How does a binder cover greasy side chains without stranding the polar groups between them? That is the problem posed by this site on a DUF2922 domain-containing protein from Clostridium, where leucine, isoleucine and phenylalanine lie among amides and acids across strands, loops and a helix.

Target: MAVKLIMDSGKEYVLSNENITVSDIIDICYEKEEVKDEAGNVMSIIKETNKFFNIDMNTAIHTSHISSIEQL

Starting nanobody: QVQLVESGGGLVQAGGSLRLSCAASGRTSSIQIMGWFRQAPGKERESVAAIFWLTDSIHYADSVKGRFTISRDNSKNTVYLQMNSLKPEDTAVYYCAARGASENPDAYDYDYWGQGTQVTVSS

The two are predicted to dock like this:
Amino acid sequence: MAVKLIMDSGKEYVLSNENITVSDIIDICYEKEEVKDEAGNVMSIIKETNKFFNIDMNTAIHTSHISSIEQL
Amino acid sequence: QVQLVESGGGLVQAGGSLRLSCAASGRTSSIQIMGWFRQAPGKERESVAAIFWLTDSIHYADSVKGRFTISRDNSKNTVYLQMNSLKPEDTAVYYCAARGASENPDAYDYDYWGQGTQVTVSS
């Protein structure tokens, strides 16, 4: 099943590798970060990655400009 | 955290064929591009072929188009380079490389590299 990315611009990209899931794209867009609170307890927060990933040799997408992710 | 291991290099006569393999291990879920590079003595390392994991898009250097084929094995995180119609100028150390998401959008900027495998093409 393919995944479709819809960009803030309205441009659409269909990721043709059928093994890719919505969860895989979310894992590219966000990461867990371990932090300590004021008492020294370790906890996890979710942080945007703000990185590029490449669709092909001539196309890179910045994670901050993905508007929606659709499982087809 | 990703390890890449190349195999399949060797000595072959001009016009012959070789198949290179690259196995990725470790945190392979972060890999988005795998590619082959080569470096001949006294020359800069150059891109040969790349495969883009999300789309299966493929790119080849002009010098190898029609002779080399990159492919992958979905279940094993392995890429292959089938090299046909080999020429003496293809003699080089061939490197497997991999890249994940990055602050740098340059598709030639790879995070992980194998140790290389020698390909020698004789007349």

Numbering runs sequentially along each chain, without an antibody scheme, and CDR1 to CDR3 are the nanobody's binding loops. Every structure and every change in binding here comes from computation, not measurement. Each trial makes replacements in the current lead, initially the starting nanobody.

## Trial 1

Q: Evaluate the effect of A50I/F52L on predicted affinity.

A: It decreases sharply. In CDR2, the binder's Phe52 lies across the target's Asn54 to Met57, while Ala50 grazes target Met57. Losing the broad ring while adding bulk nearby may spoil that fit, but the variant cannot be placed reliably, so its contacts are unknown.

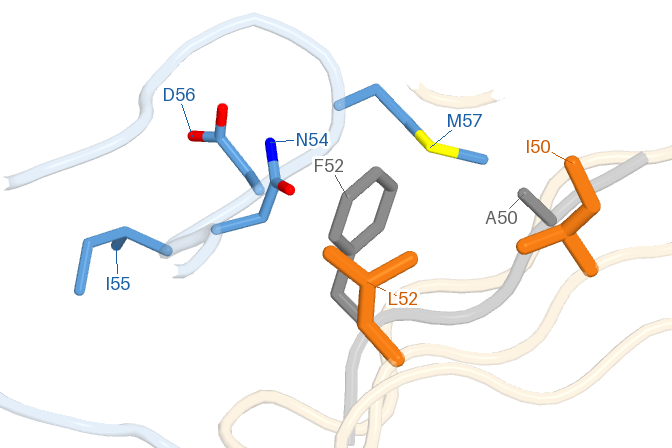
F52L and A50I beside target Asn54 to Met57, with old side chains gray, new ones orange and target residues blue. Only one of the repeated predictions is pictured each time, with dashes for its possible hydrogen bonds; the text follows the consensus of the predictions, so the two can differ.

## Trial 2

Q: If S102L/Y108F were made, would predicted binding suffer?

A: Yes, it would. In CDR3, Ser102 forms a backbone hydrogen bond with target Phe52; leucine trades it for side-on contact. Phe108 touches target Met57 as tyrosine does, but the binder's Pro105 loses its backbone bond to target Asn54. Extra nonpolar surface seems poor compensation for backbone pairing.

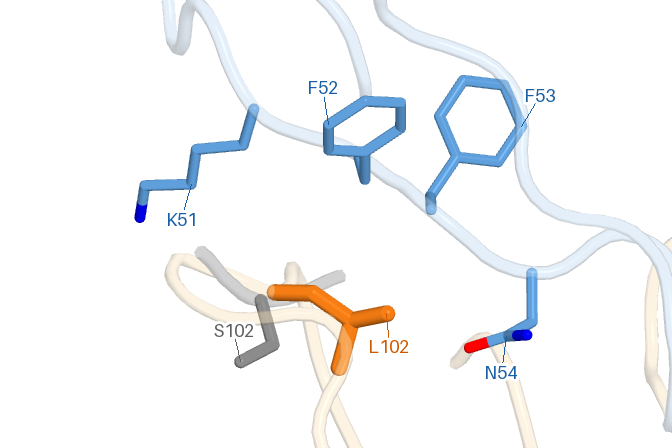
S102L with target Lys51 to Asn54.

## Trial 3

Q: Could you tell me whether W53M/P105F improves predicted affinity?

A: No, it drops. Met53 in CDR2 keeps the backbone bond to target Asn17. Phe105 in CDR3, like proline, rests on target Phe52 and bonds through its backbone to target Asn54. The contacts leave the decline unexplained.

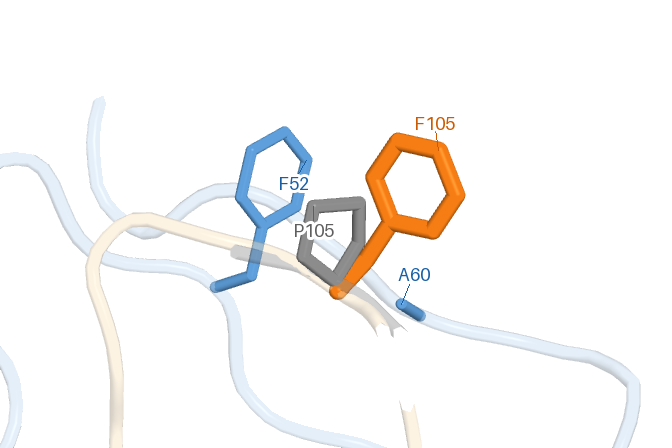
P105F with target Phe52 and Ala60.

## Trial 4

Q: What effect does S57R/P105A have on computed affinity?

A: None that is discernible. Arg57 in CDR2 adds a salt bridge to target Asp56, which serine merely touches, and Ala105 preserves proline's contacts. An exposed charge pair may earn little in water, or the replacements may offset each other. Neither is kept.

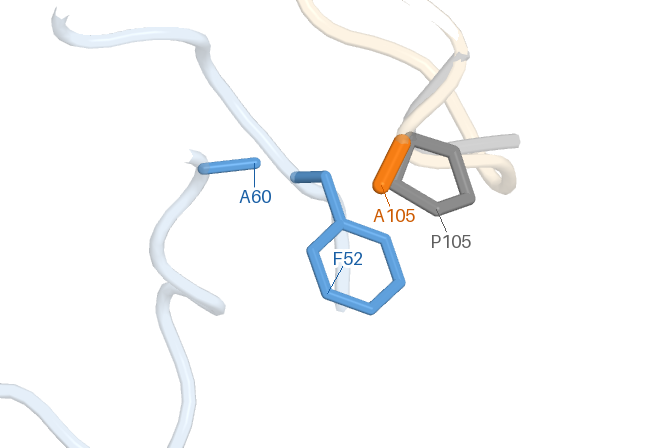
P105A with target Phe52 and Ala60.

## Trial 5

Q: Would modelled binding suffer under D56G/R99L?

A: Yes, severely. In the current lead, the binder's Asp56 in CDR2 meets target Asn17, and Arg99 in CDR3 hydrogen-bonds to target Asn54. Leucine's side chain cannot make that bond, and glycine may loosen the loop. No trustworthy complex emerges to show which matters more.

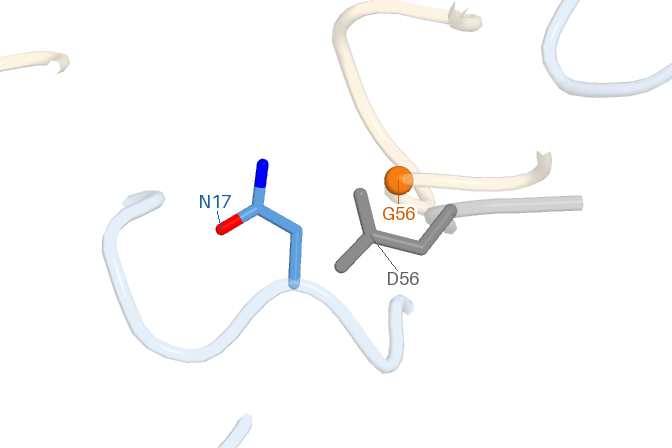
D56G with target Asn17.

## Trial 6

Q: Does L54I/S102V improve predicted affinity?

A: No, it falls. Leu54 in CDR2 nestles among target Leu15, Ile20 and Phe53 and pairs backbones with target Asn17, as Ser102 does with target Phe52. Both new side chains branch close to the backbone and might disturb that pairing, though the variant's placement is too uncertain to tell.

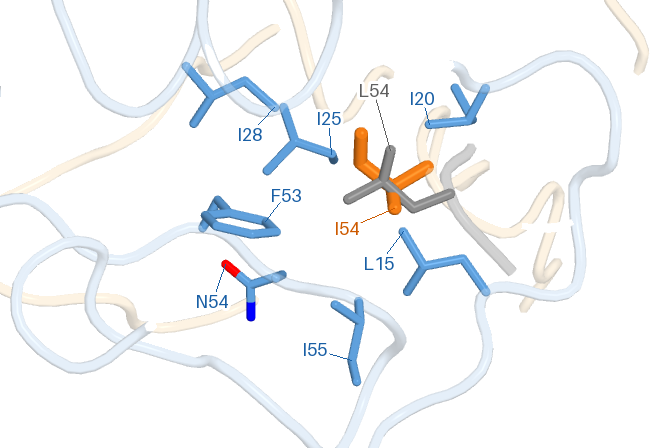
L54I among target Leu15, Ile20, Ile25, Ile28 and Phe53.

## Trial 7

Q: Evaluate F52L/S102R for its effect on expected affinity.

A: Affinity is predicted to decrease. The pair removes the binder's ring from target Asn54 to Met57 and puts a long, charged side chain where serine pairs with the target backbone. Either could be costly, and the model offers no dependable arrangement to inspect.

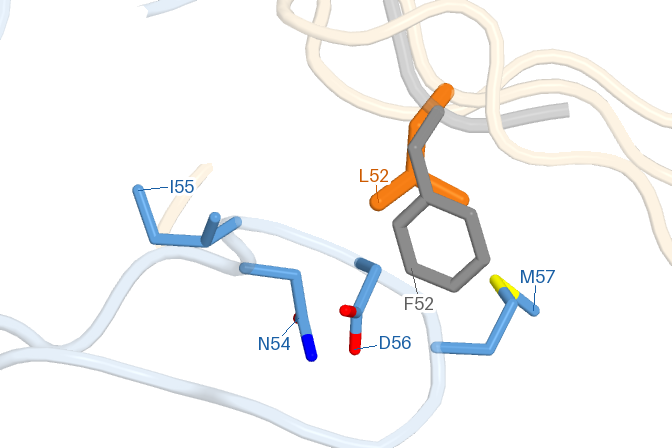
F52L with target Asn54 to Met57.

## Trial 8

Q: If S30R were made, would predicted binding suffer?

A: No, it would actually improve. Ser30 in CDR1 has no lasting contact, whereas arginine reaches lightly to target Asp27, Tyr30 and Glu31. A long, positive side chain plausibly suits this acidic patch. Arg30 enters the current lead.

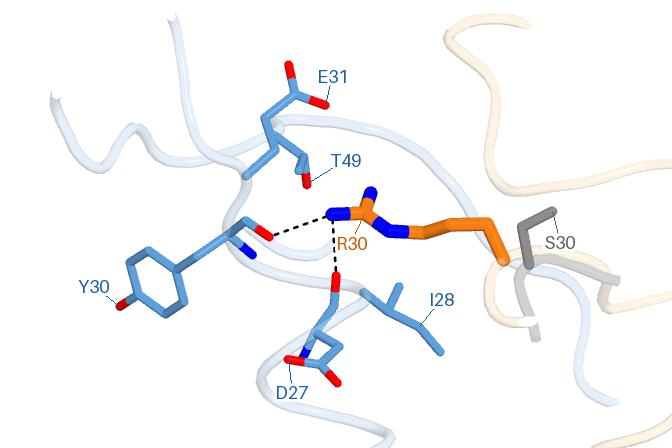
S30R near target Asp27, Tyr30 and Glu31.

## Trial 9

Q: Can you say whether Q32N/A107P improves computed affinity?

A: Yes, it improves. In CDR1, Gln32 touches target Ile28 and Phe53; the shorter asparagine gives up Ile28 but hydrogen-bonds to the backbone of target Asn54. In CDR3, Pro107 settles against target Met57, which alanine only brushes, and may stiffen its loop. The binder's Leu54 also reaches target Ile25. The credit cannot be divided, and both replacements are kept.

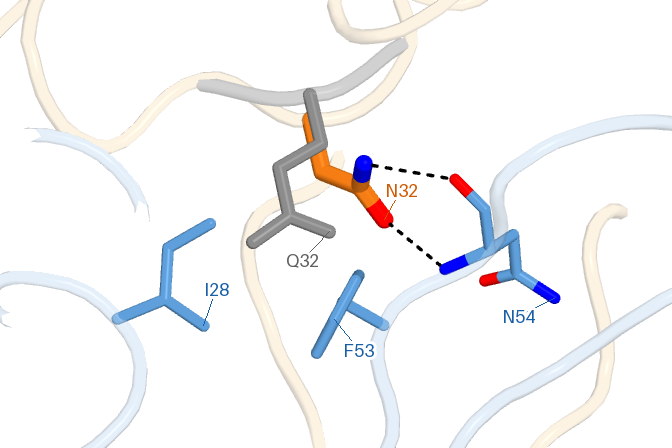
Q32N with target Ile28, Phe53 and Asn54.

## Trial 10

Q: How does W53I/E103R affect predicted affinity?

A: It increases. Ile53 retains the backbone bond to target Asn17, suggesting that tryptophan's ring is dispensable. Glu103 in CDR3 skims target Lys51 and Phe52, and arginine extends that faint contact to target Thr49 and Asn50. These small changes hardly explain the gain, but both replacements are carried forward.

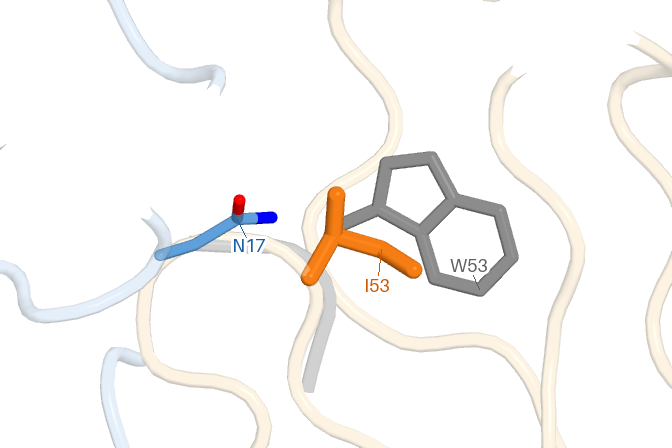
W53I with target Asn17.

## Trial 11

Q: With A101G/P105L, would modelled binding suffer?

A: Yes, it would. In CDR3, Ala101 rests on target Lys51, which glycine scarcely reaches. Leu105 still touches target Phe52 but lacks the backbone bond to target Asn54. The binder's Leu54 also loses target Ile20, Ile25 and Phe53, hinting that the disturbance spreads across the interface.

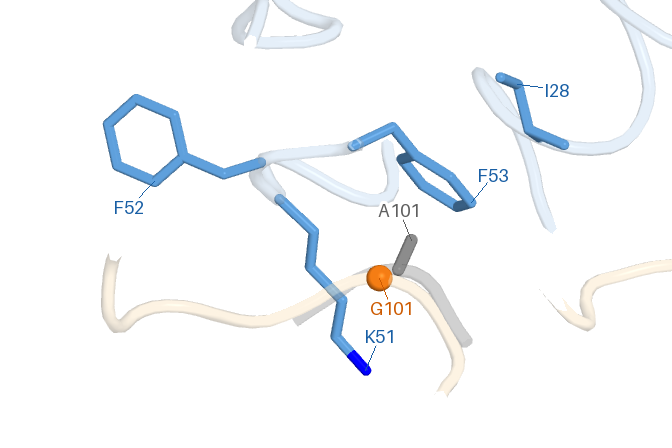
A101G with target Ile28, Lys51, Phe52 and Phe53.

## Trial 12

Q: Would you tell me whether R30Y/T55P improves predicted affinity?

A: No, it drops steeply. In the current lead, Arg30 now forms a salt bridge with target Glu31 and bonds to the backbones of target Asp27 and Tyr30; tyrosine merely touches Asp27. Thr55 in CDR2 contacts target Leu15 and Ile55 and hydrogen-bonds with target Ser16 and Ile55. Proline, lacking both hydroxyl and backbone NH, only leans on Ser16. The binder's Ile53 and Leu54 lose their bonds to target Asn17 too, so two polar anchors appear to fail together.

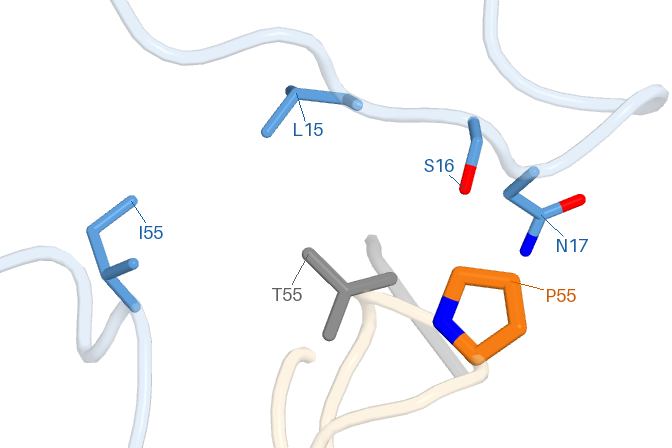
T55P with target Leu15, Ser16, Asn17 and Ile55.

## Trial 13

Q: Evaluate the effect of F52W/L54F on computed affinity.

A: It decreases. Both larger side chains keep their predecessors' partners, Trp52 adds a hydrogen bond to the backbone of target Asp56, and the binder's Arg72 gains one to target Asn17. The contacts do not account for the loss; crowding is one possibility.

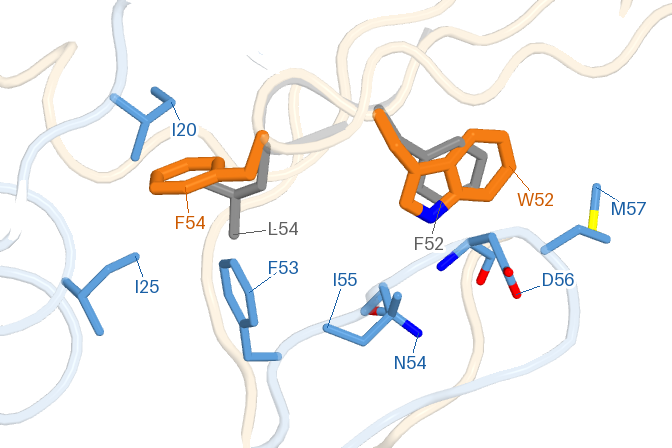
L54F and F52W with target Ile20, Ile25 and Phe53 to Met57.

## Trial 14

Q: If P105L alone were made, would predicted binding suffer?

A: Yes, it would. Leucine again touches target Phe52 but loses the backbone bond to target Asn54, and a new bond from binder Arg72 to target Asn17 does not compensate. Since alanine is tolerated in one pairing and phenylalanine belongs to a losing pair, compactness may matter more here than proline's ring.

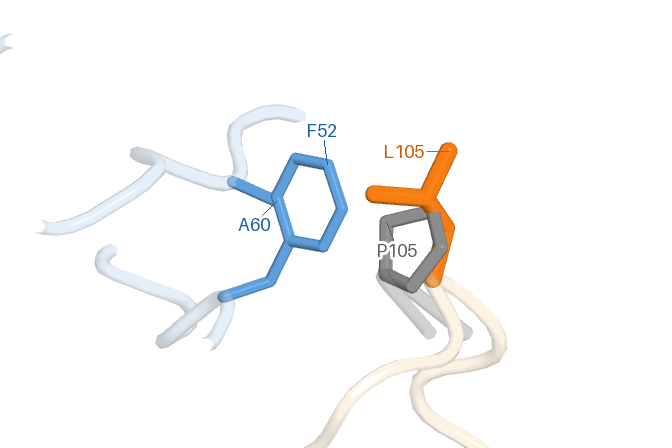
P105L with target Phe52 and Ala60.

## Trial 15

Q: Is F52L/R103Y expected to improve affinity?

A: No, a drop is predicted. Leu52 still spans target Asn54 to Met57, and Tyr103 lies against target Asn50 and Lys51, which arginine only grazes. However, binder Arg30 loses its bond to target Tyr30, and binder Ser57 leaves target Asp56. Every pair containing F52L fares worse, which casts suspicion on leucine without isolating it.

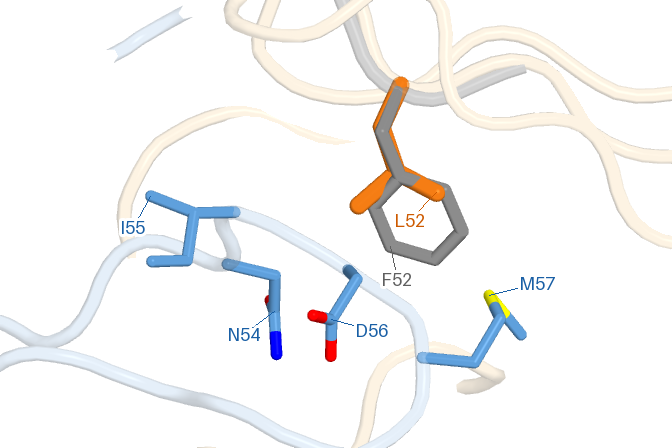
F52L with target Asn54 to Met57.

## Trial 16

Q: What does I53V/S57T do to predicted affinity?

A: Nothing discernible. Val53 keeps the backbone bond to target Asn17, Thr57 contacts target Asp56 more lightly than serine does, and binder Arg30 loses its salt bridge. Positions 53 and 57 seem fairly forgiving. The current lead stands.

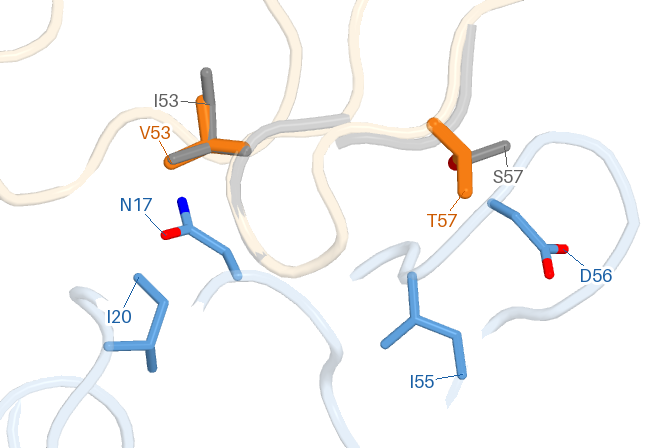
I53V and S57T with target Asn17, Ile20, Ile55 and Asp56.

## What the target wants

The best design comes from trial 10 and carries S30R/Q32N/W53I/E103R/A107P. It is predicted to bind far better than the starting nanobody, with a confidently modelled interface.

Final nanobody: QVQLVESGGGLVQAGGSLRLSCAASGRTSRINIMGWFRQAPGKERESVAAIFILTDSIHYADSVKGRFTISRDNSKNTVYLQMNSLKPEDTAVYYCAARGASRNPDPYDYDYWGQGTQVTVSS

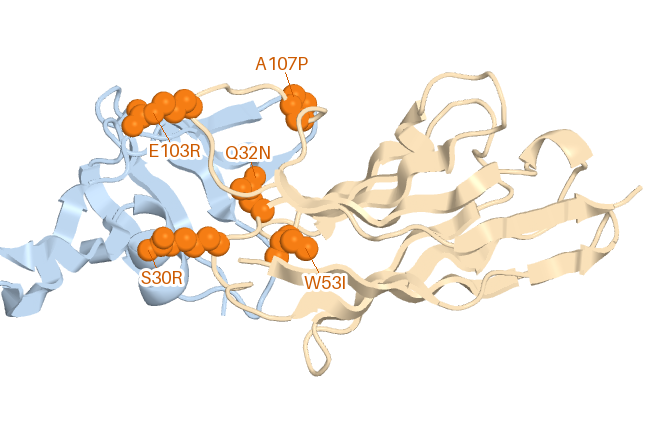
The final complex, with the target pale blue, the binder pale orange and side chains that differ from the start as orange spheres.

The predictions favor a binder that combines backbone hydrogen bonds with closely fitted nonpolar contacts. In CDR2, that means Phe52 across target Asn54 to Met57, Leu54 in the hydrophobic cluster around target Ile20 and Phe53, and Thr55 bonding to target Ser16 and Ile55. Position 53 contributes through its backbone and accepts an aliphatic side chain.

In CDR1, they favor positive Arg30 facing the target's acidic patch and the short amide of Asn32 at the target backbone. In CDR3, they favor the hydrogen-bond donor Arg99 at target Asn54, small residues at 101, 102 and 105, Arg103 at the rim, and Pro107 on target Met57.

They disfavor proline at binder position 55, bulk at 102 or 105, glycine at 56 or 101, and reshaping Phe52 or Leu54. Most of these warnings rest on paired replacements and remain inferences; only S30R and P105L are tested alone. An added salt bridge or hydrogen bond does not by itself ensure better predicted binding.